Side-chain swaps in a nanobody against Faecalibacterium alanine racemase

The target is alanine racemase from Faecalibacterium, possibly a single domain of it: MGSVLQVIGIMPLKKNVPHPRTADWKLKTCPECGRECWYQTNNAKLVLRVNPDMKFVCSECALKAGRN

The starting nanobody, numbered sequentially along its chain, is: QVQLQESGGGLVQAGGSLRLSCAASGGTSSIGLMGWFRQAPGKEREFVAASDLNNNILYYADSVRGRFTISRDNAKNTVYLEMNSLKPEDTAVYYCAAERRSGYYPTSSRKYMFWGQGTQVTVSS

The predicted pose of the binder on its target:
């Protein structure tokens, strides 16, 4: 199902979650809007092995991507 | 046990919009994956969209990319499918599906333990 599937990882915005919930969360900017968000590094490594073309965006941009 | 109830289906003109809802009830302590499938007459059931609640991942079939949005109520027991720019080929019975565990292959219908009864969406040209 790889190339015929759109896969989007949702990164919590830092303004909504001021502190990382686990040690593997790293700050990253949303590639769509530039706002600071949390990249869940360990989880991302696992899901990227199965979905190598997926992208990660903030929660607000994820809603726009589905609608557009 | 877990019960899923779809609503929001109906007849709509091409280019129009609909919002499907799926409410989960019963012994629902933690659902980790919720998704939508559809089946048109004479065709195999196909994946539409899913939300992996544990890993914060959204999945969309390429055929609905940019037109459909899956979302969830903050209460975590209701998922929505907002369908925009509807086409006649979107005509189908839409099924909500759920699973307690998240993981690989959310596009496979065999992944999901719980299913709704389906709601008809008809898009007229």
């Amino acid at each position: 199902m790889g190339s015929v599937l759109q896969v989007i990882g949702i990164m919590p915005l830092k303004k909504n979650v001021p502190h990382p919930r686990t040690a593997d969360w790293k700050l990253k900017t949303c590639p769509e809007c530039g706002r600071e968000c949390w990249y869940q590094t360990n989880n991302a490594k696992l899901v990227l092995r199965v979905n190598p073309d997926m992208k990660f965006v903030c929660s607000e941009c994820a809603l726009k991507a589905g609608r557009n | 046990q877990v019960q899923l109830q779809e609503s929001g289906g109906g007849l709509v003109q091409a280019g129009g919009s609909l919002r499907l809802s799926c409410a989960a009830s019963g012994g629902t302590s933690s659902i980790g994956l919720m998704g939508w499938f559809r089946q048109a007459p004479g065709k195999e059931r196909e994946f539409v969209a899913a939300s992996d609640l544990n890993n914060n991942i959204l999945y969309y079939a390429d055929s609905v990319r940019g037109r459909f949005t899956i979302s969830r109520d903050n209460a975590k027991n209701t998922v929505y499918l907002e369908m925009n720019s509807l086409k006649p080929e979107d005509t189908a019975v839409y099924y909500c599906a759920a699973e307690r565990r998240s993981g690989y292959y959310p596009t496979s219908s065999r992944k999901y333990m719980f299913w709704g009864q389906g709601t008809q969406v008809t898009v007229s040209s």

All structures and binding effects here are model predictions, not experimental findings.

Round 1. After the N55L swap in the binder's CDR2, does predicted binding to the target go down?

Result: No, it is predicted to go up. N55 only grazes target N43, whereas leucine rests against V47 on a target helix. A nonpolar side chain probably suits that valine better than an amide does. This variant becomes the current lead.

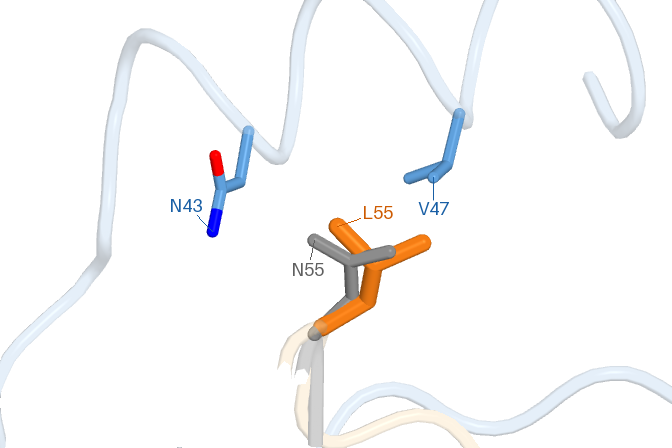
N55L near target N43 and V47, with the old side chain gray, the new one orange and target residues blue. Throughout, dashed lines are the polar contacts of just the one model drawn; the text counts only contacts that most of the models share.

Round 2. In which direction is L55S expected to shift affinity?

Result: Downward; predicted affinity drops. Serine gives up target V47 and only brushes N43. Backbone hydrogen bonds appear elsewhere, from binder G66 to target N68 and binder F68 to target G66, but apparently do not repay the lost hydrophobic contact. L55 stays.

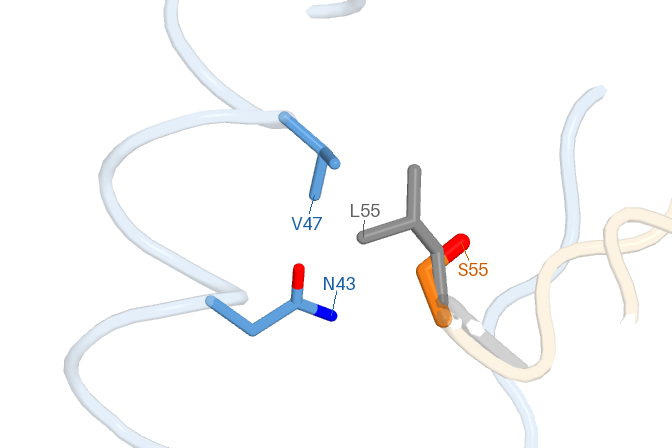
L55S with target N43 and V47.

Round 3. Is the L58F variant, changed in CDR2, predicted to bind more weakly or more strongly than the current lead?

Result: Far more weakly, by prediction, with no reliable bound arrangement. L58 hydrogen-bonds backbone to backbone with target strand residue I8 and lays its side chain against I10. A rigid aromatic ring may be too bulky for this pairing. L58 stays.

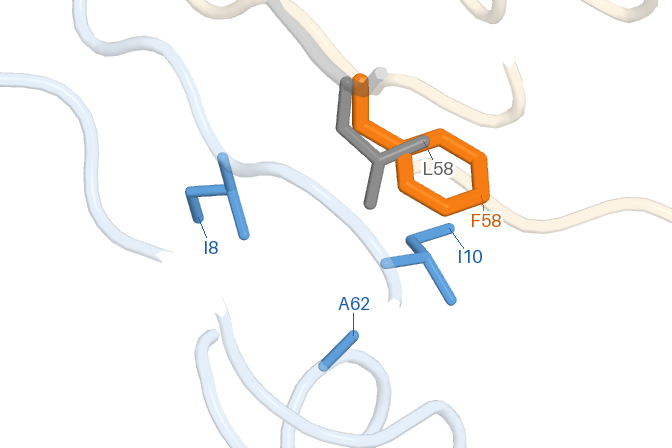
L58F overlaid on the lead's pose, with target I8, I10 and A62.

Round 4. Which way does modelled binding move with L55N and Y59L together?

Result: Sharply downward in the model, which cannot place the binder with confidence. In the lead, L55 touches target V47 and CDR2's Y59 touches V7. Since the starting design docks with N55, the further damage points to Y59L, perhaps because leucine cannot cover the strand as a ring does. Neither swap is kept.

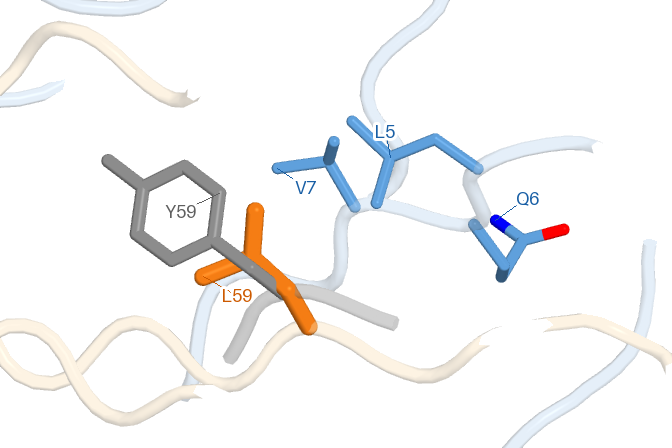
Y59L with target L5, Q6 and V7.

Round 5. Does computed binding fall after I57K in CDR2?

Result: Yes, a large fall is predicted, and the docking becomes uncertain. I57 sits against target V47 and M54, both nonpolar. Lysine would bring a charge into that greasy patch, a likely cost. The lead is unchanged.

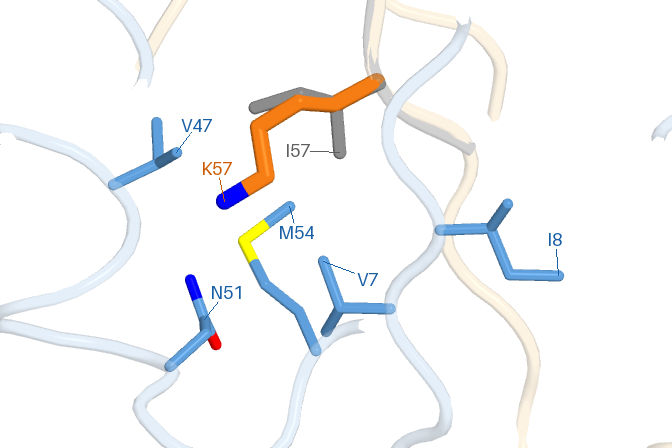
I57K overlaid on the lead's pose, with target V7, I8, V47, N51 and M54.

Round 6. Predict how L58I with Y59E shifts affinity.

Result: Steeply downward, with no dependable complex computed. L58 normally meets target I8 and I10, and Y59 meets V7. Isoleucine moves the branch point toward the backbone, while glutamate puts a charge beside a valine; either could be responsible. Both are dropped.

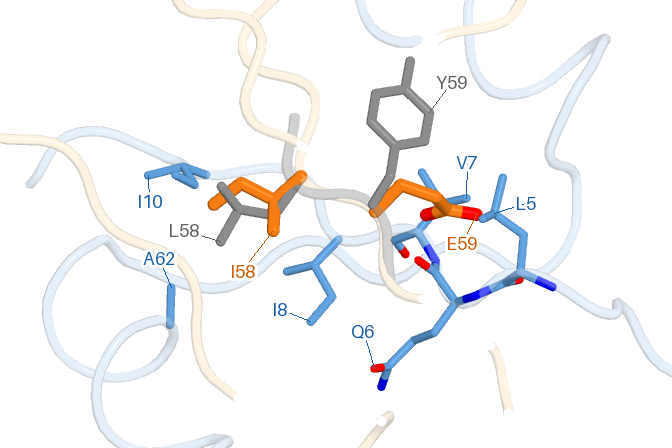
L58I and Y59E overlaid on the lead's pose, with target L5 to I8, I10 and A62.

Round 7. Is a variant with N56G and I57G, both in CDR2, expected to be a weaker or a stronger binder?

Result: Much weaker in the prediction, as no convincing pose emerges. N56 forms a backbone hydrogen bond with target I10, and I57 covers V47 and M54. Glycine could still make that bond, but the pair strips away side chains and probably loosens the loop. The lead stands.

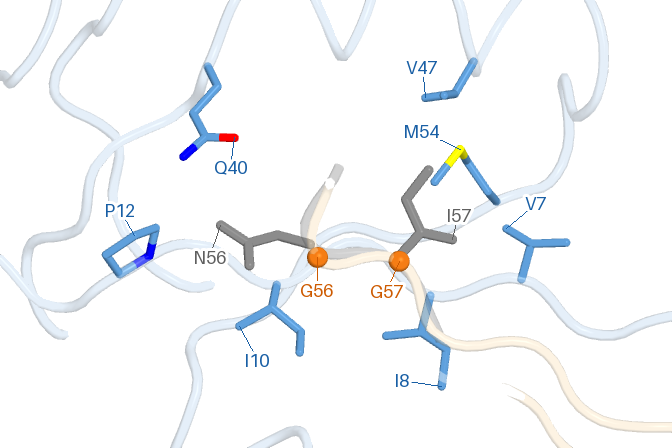
N56G and I57G overlaid on the lead's pose, with target residues including I10, Q40, V47 and M54.

Round 8. Where does computed binding go with L55N plus I57W?

Result: Far downward in the prediction, without a settled binding mode. The swaps replace both CDR2 side chains that touch target V47. As N55 is tolerated in the starting design, tryptophan is the likelier disruptor, possibly too large for the space by V47 and M54. Neither is carried forward.

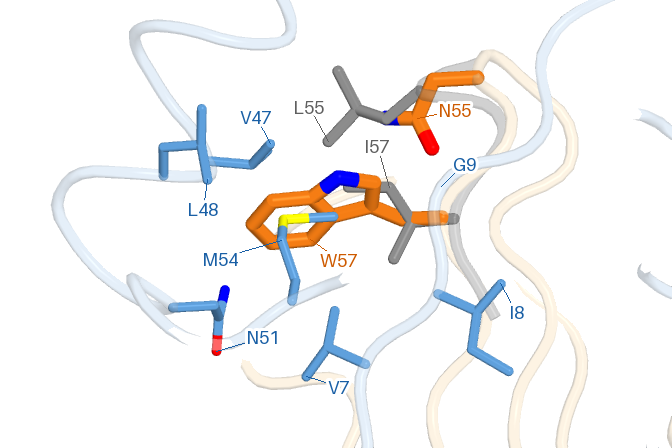
I57W and L55N overlaid on the lead's pose, with target residues including V47, L48, N51 and M54.

Round 9. After I57N and the CDR3 swap S108F, is binding expected to go down?

Result: Yes, predicted binding drops heavily and the binder's placement is unclear. Asparagine puts an amide where I57 meets target V47 and M54, a plausible mismatch. S108 has no lasting target contact, but an indirect effect of phenylalanine cannot be excluded. Both are discarded.

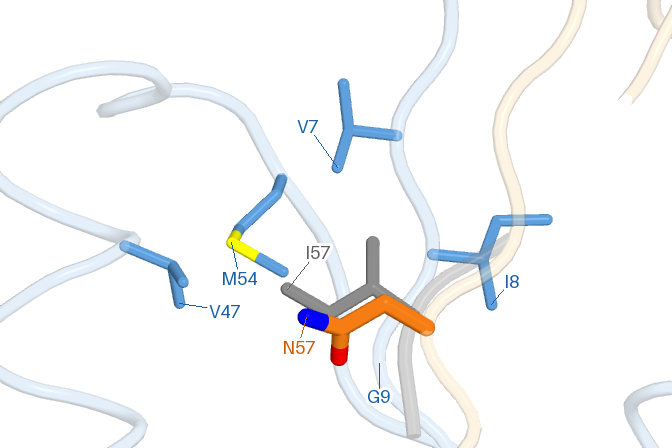
I57N overlaid on the lead's pose, with target V7, I8, G9, V47 and M54.

Round 10. In which direction do N56H and L58N shift modelled affinity?

Result: Downward by a wide predicted margin, with no trustworthy pose. The original residues pair with the target backbone at I10 and I8, respectively. Asparagine removes leucine's nonpolar cover of I10, and histidine adds bulk nearby; their effects cannot be separated. The lead remains.

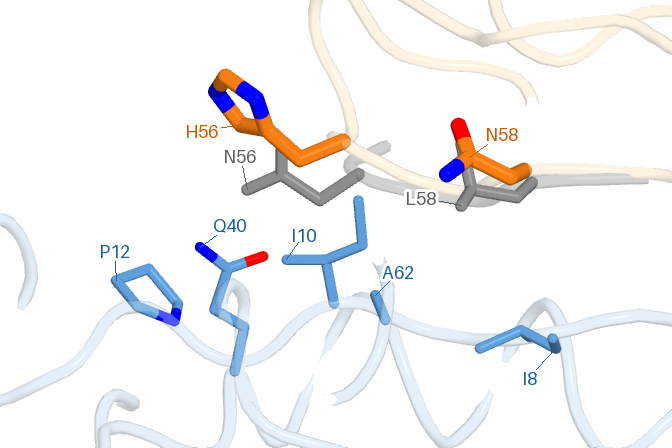
L58N and N56H overlaid on the lead's pose, with target I8, I10, P12, Q40 and A62.

Round 11. Would Y59W be expected to bind more weakly or more strongly than the current lead?

Result: More weakly, according to the model. Tryptophan keeps tyrosine's contact with target V7, and binder N56 gains a hydrogen bond to target Q40, so the contacts do not explain the decline. A ring here does preserve the pose, but Y59 stays.

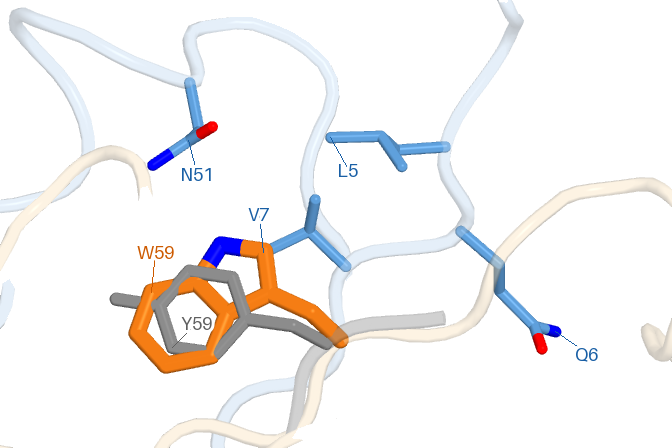
Y59W with target L5, Q6, V7 and N51.

Round 12. Which way does computed binding move with L55V and L58H?

Result: Strongly downward, and the predicted complex is ill defined. Valine has less reach toward target V47 than L55, while histidine places a polar ring where L58 meets I10. The latter echoes L58F, though either swap may contribute. Both leucines stay.

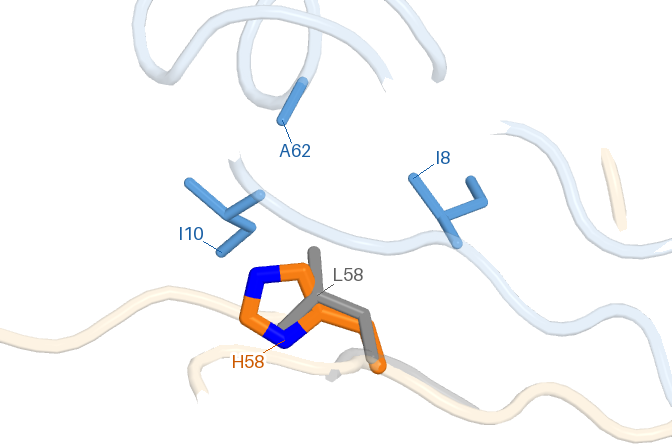
L58H overlaid on the lead's pose, with target I8, I10 and A62.

Round 13. Does L55D lower modelled binding?

Result: Yes, greatly in the prediction, leaving no credible docking. Aspartate puts a carboxylate where leucine meets target V47. Neutral asparagine and serine both allow a pose here, so charge is the probable culprit. L55 is retained.

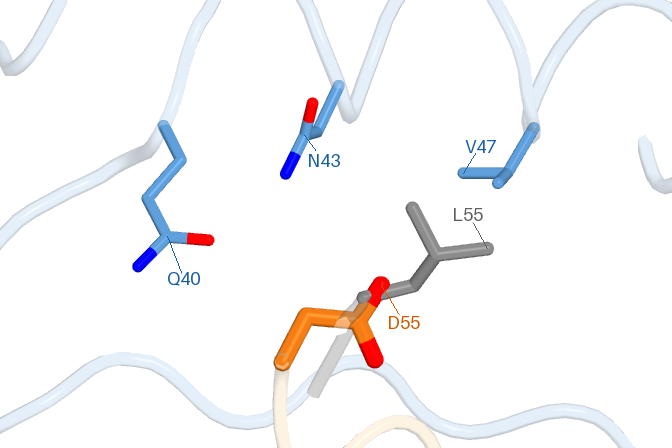
L55D overlaid on the lead's pose, with target Q40, N43 and V47.

Round 14. Predict the shift in affinity from L58V with the CDR3 swap T107F.

Result: Downward; affinity is expected to drop. Valine keeps the backbone bond to target I8, but its side chain touches I8 instead of I10. F107 contacts target L5, as threonine does. Losing I10 may be the cost, although the swaps are not tested apart. Neither is kept.

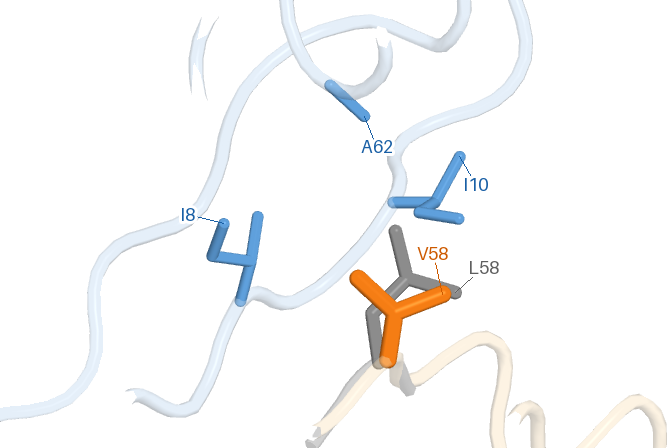
L58V with target I8, I10 and A62.

Round 15. Is I57T with the CDR3 swap Y104L predicted to bind more weakly or more strongly than the current lead?

Result: More strongly, by prediction. T57 keeps target V47 but gives up M54. Y104 has no stable target contact in the lead, whereas L104 nestles against V47 and V50. The binder also gains a backbone hydrogen bond from N54 to target N43, and contacts from L55 to N43 and Y105 to V50. Threonine may fit because it branches like isoleucine, and leucine may suit the helix's valines, but credit belongs to the pair. This variant becomes the current lead.

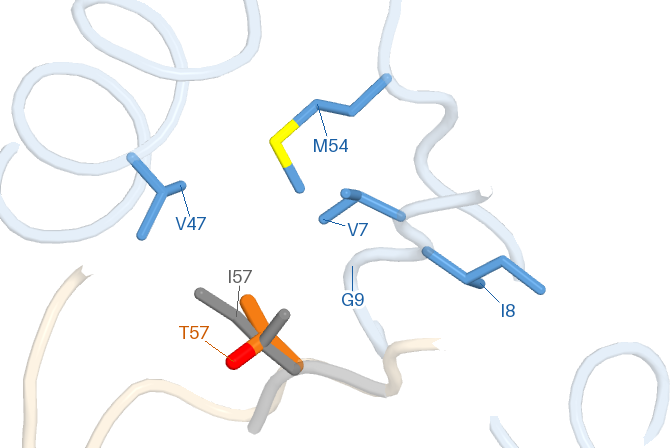
I57T with target V7, I8, G9, V47 and M54.

Round 16. Where does predicted binding go with T28I in CDR1 and S108P in CDR3?

Result: Far downward in the model, with no secure pose. Neither original residue steadily touches the target, so direct contacts offer no explanation. Proline might distort CDR3 next to T107, which meets target L5. Both swaps are rejected.

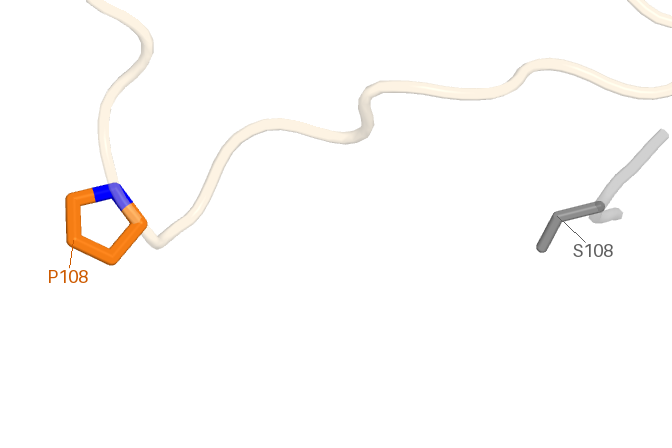
S108P overlaid on the lead's pose, with no target residue close enough to draw.

The best design overall comes from round 15 and carries N55L, I57T and Y104L. It is predicted to bind far better than the start, with a moderately confident interface: QVQLQESGGGLVQAGGSLRLSCAASGGTSSIGLMGWFRQAPGKEREFVAASDLNLNTLYYADSVRGRFTISRDNAKNTVYLEMNSLKPEDTAVYYCAAERRSGLYPTSSRKYMFWGQGTQVTVSS

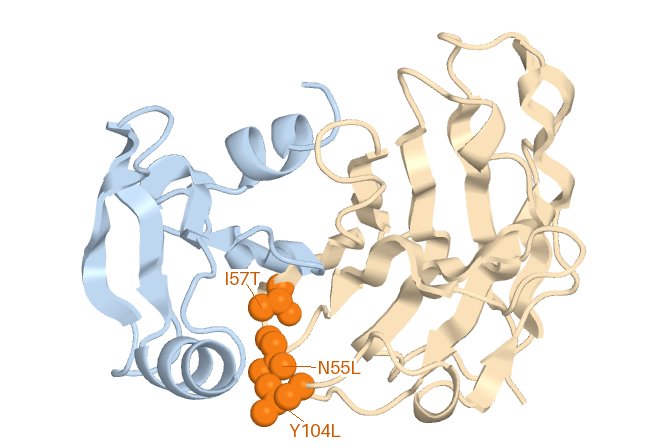
The final complex, with the target pale blue, the binder pale orange and side chains that differ from the start as orange spheres.

The predictions favor a binder that pairs its backbone with the target's V4 to I10 stretch, through binder N56, L58, Y60 and D62. Along it, leucine is preferred at 58, against target I10, and tyrosine at 59, against L5 and V7. Binder F47 and T107 also cover L5. Framework residues G66 to T69 and E82 hold the target's C-terminal end, though no swap tests them.

On the target helix bearing N43, V47 and V50, the predictions favor uncharged, moderately sized side chains: leucine at binder 55 and a compact, branched residue at 57, best as threonine together with leucine at 104. They disfavor charge at 55 or 57, tryptophan at 57 or 59, and phenylalanine at 58. Paired swaps also caution against glycines at 56 and 57, polar residues at 58, losing the ring at 59, and changing S108.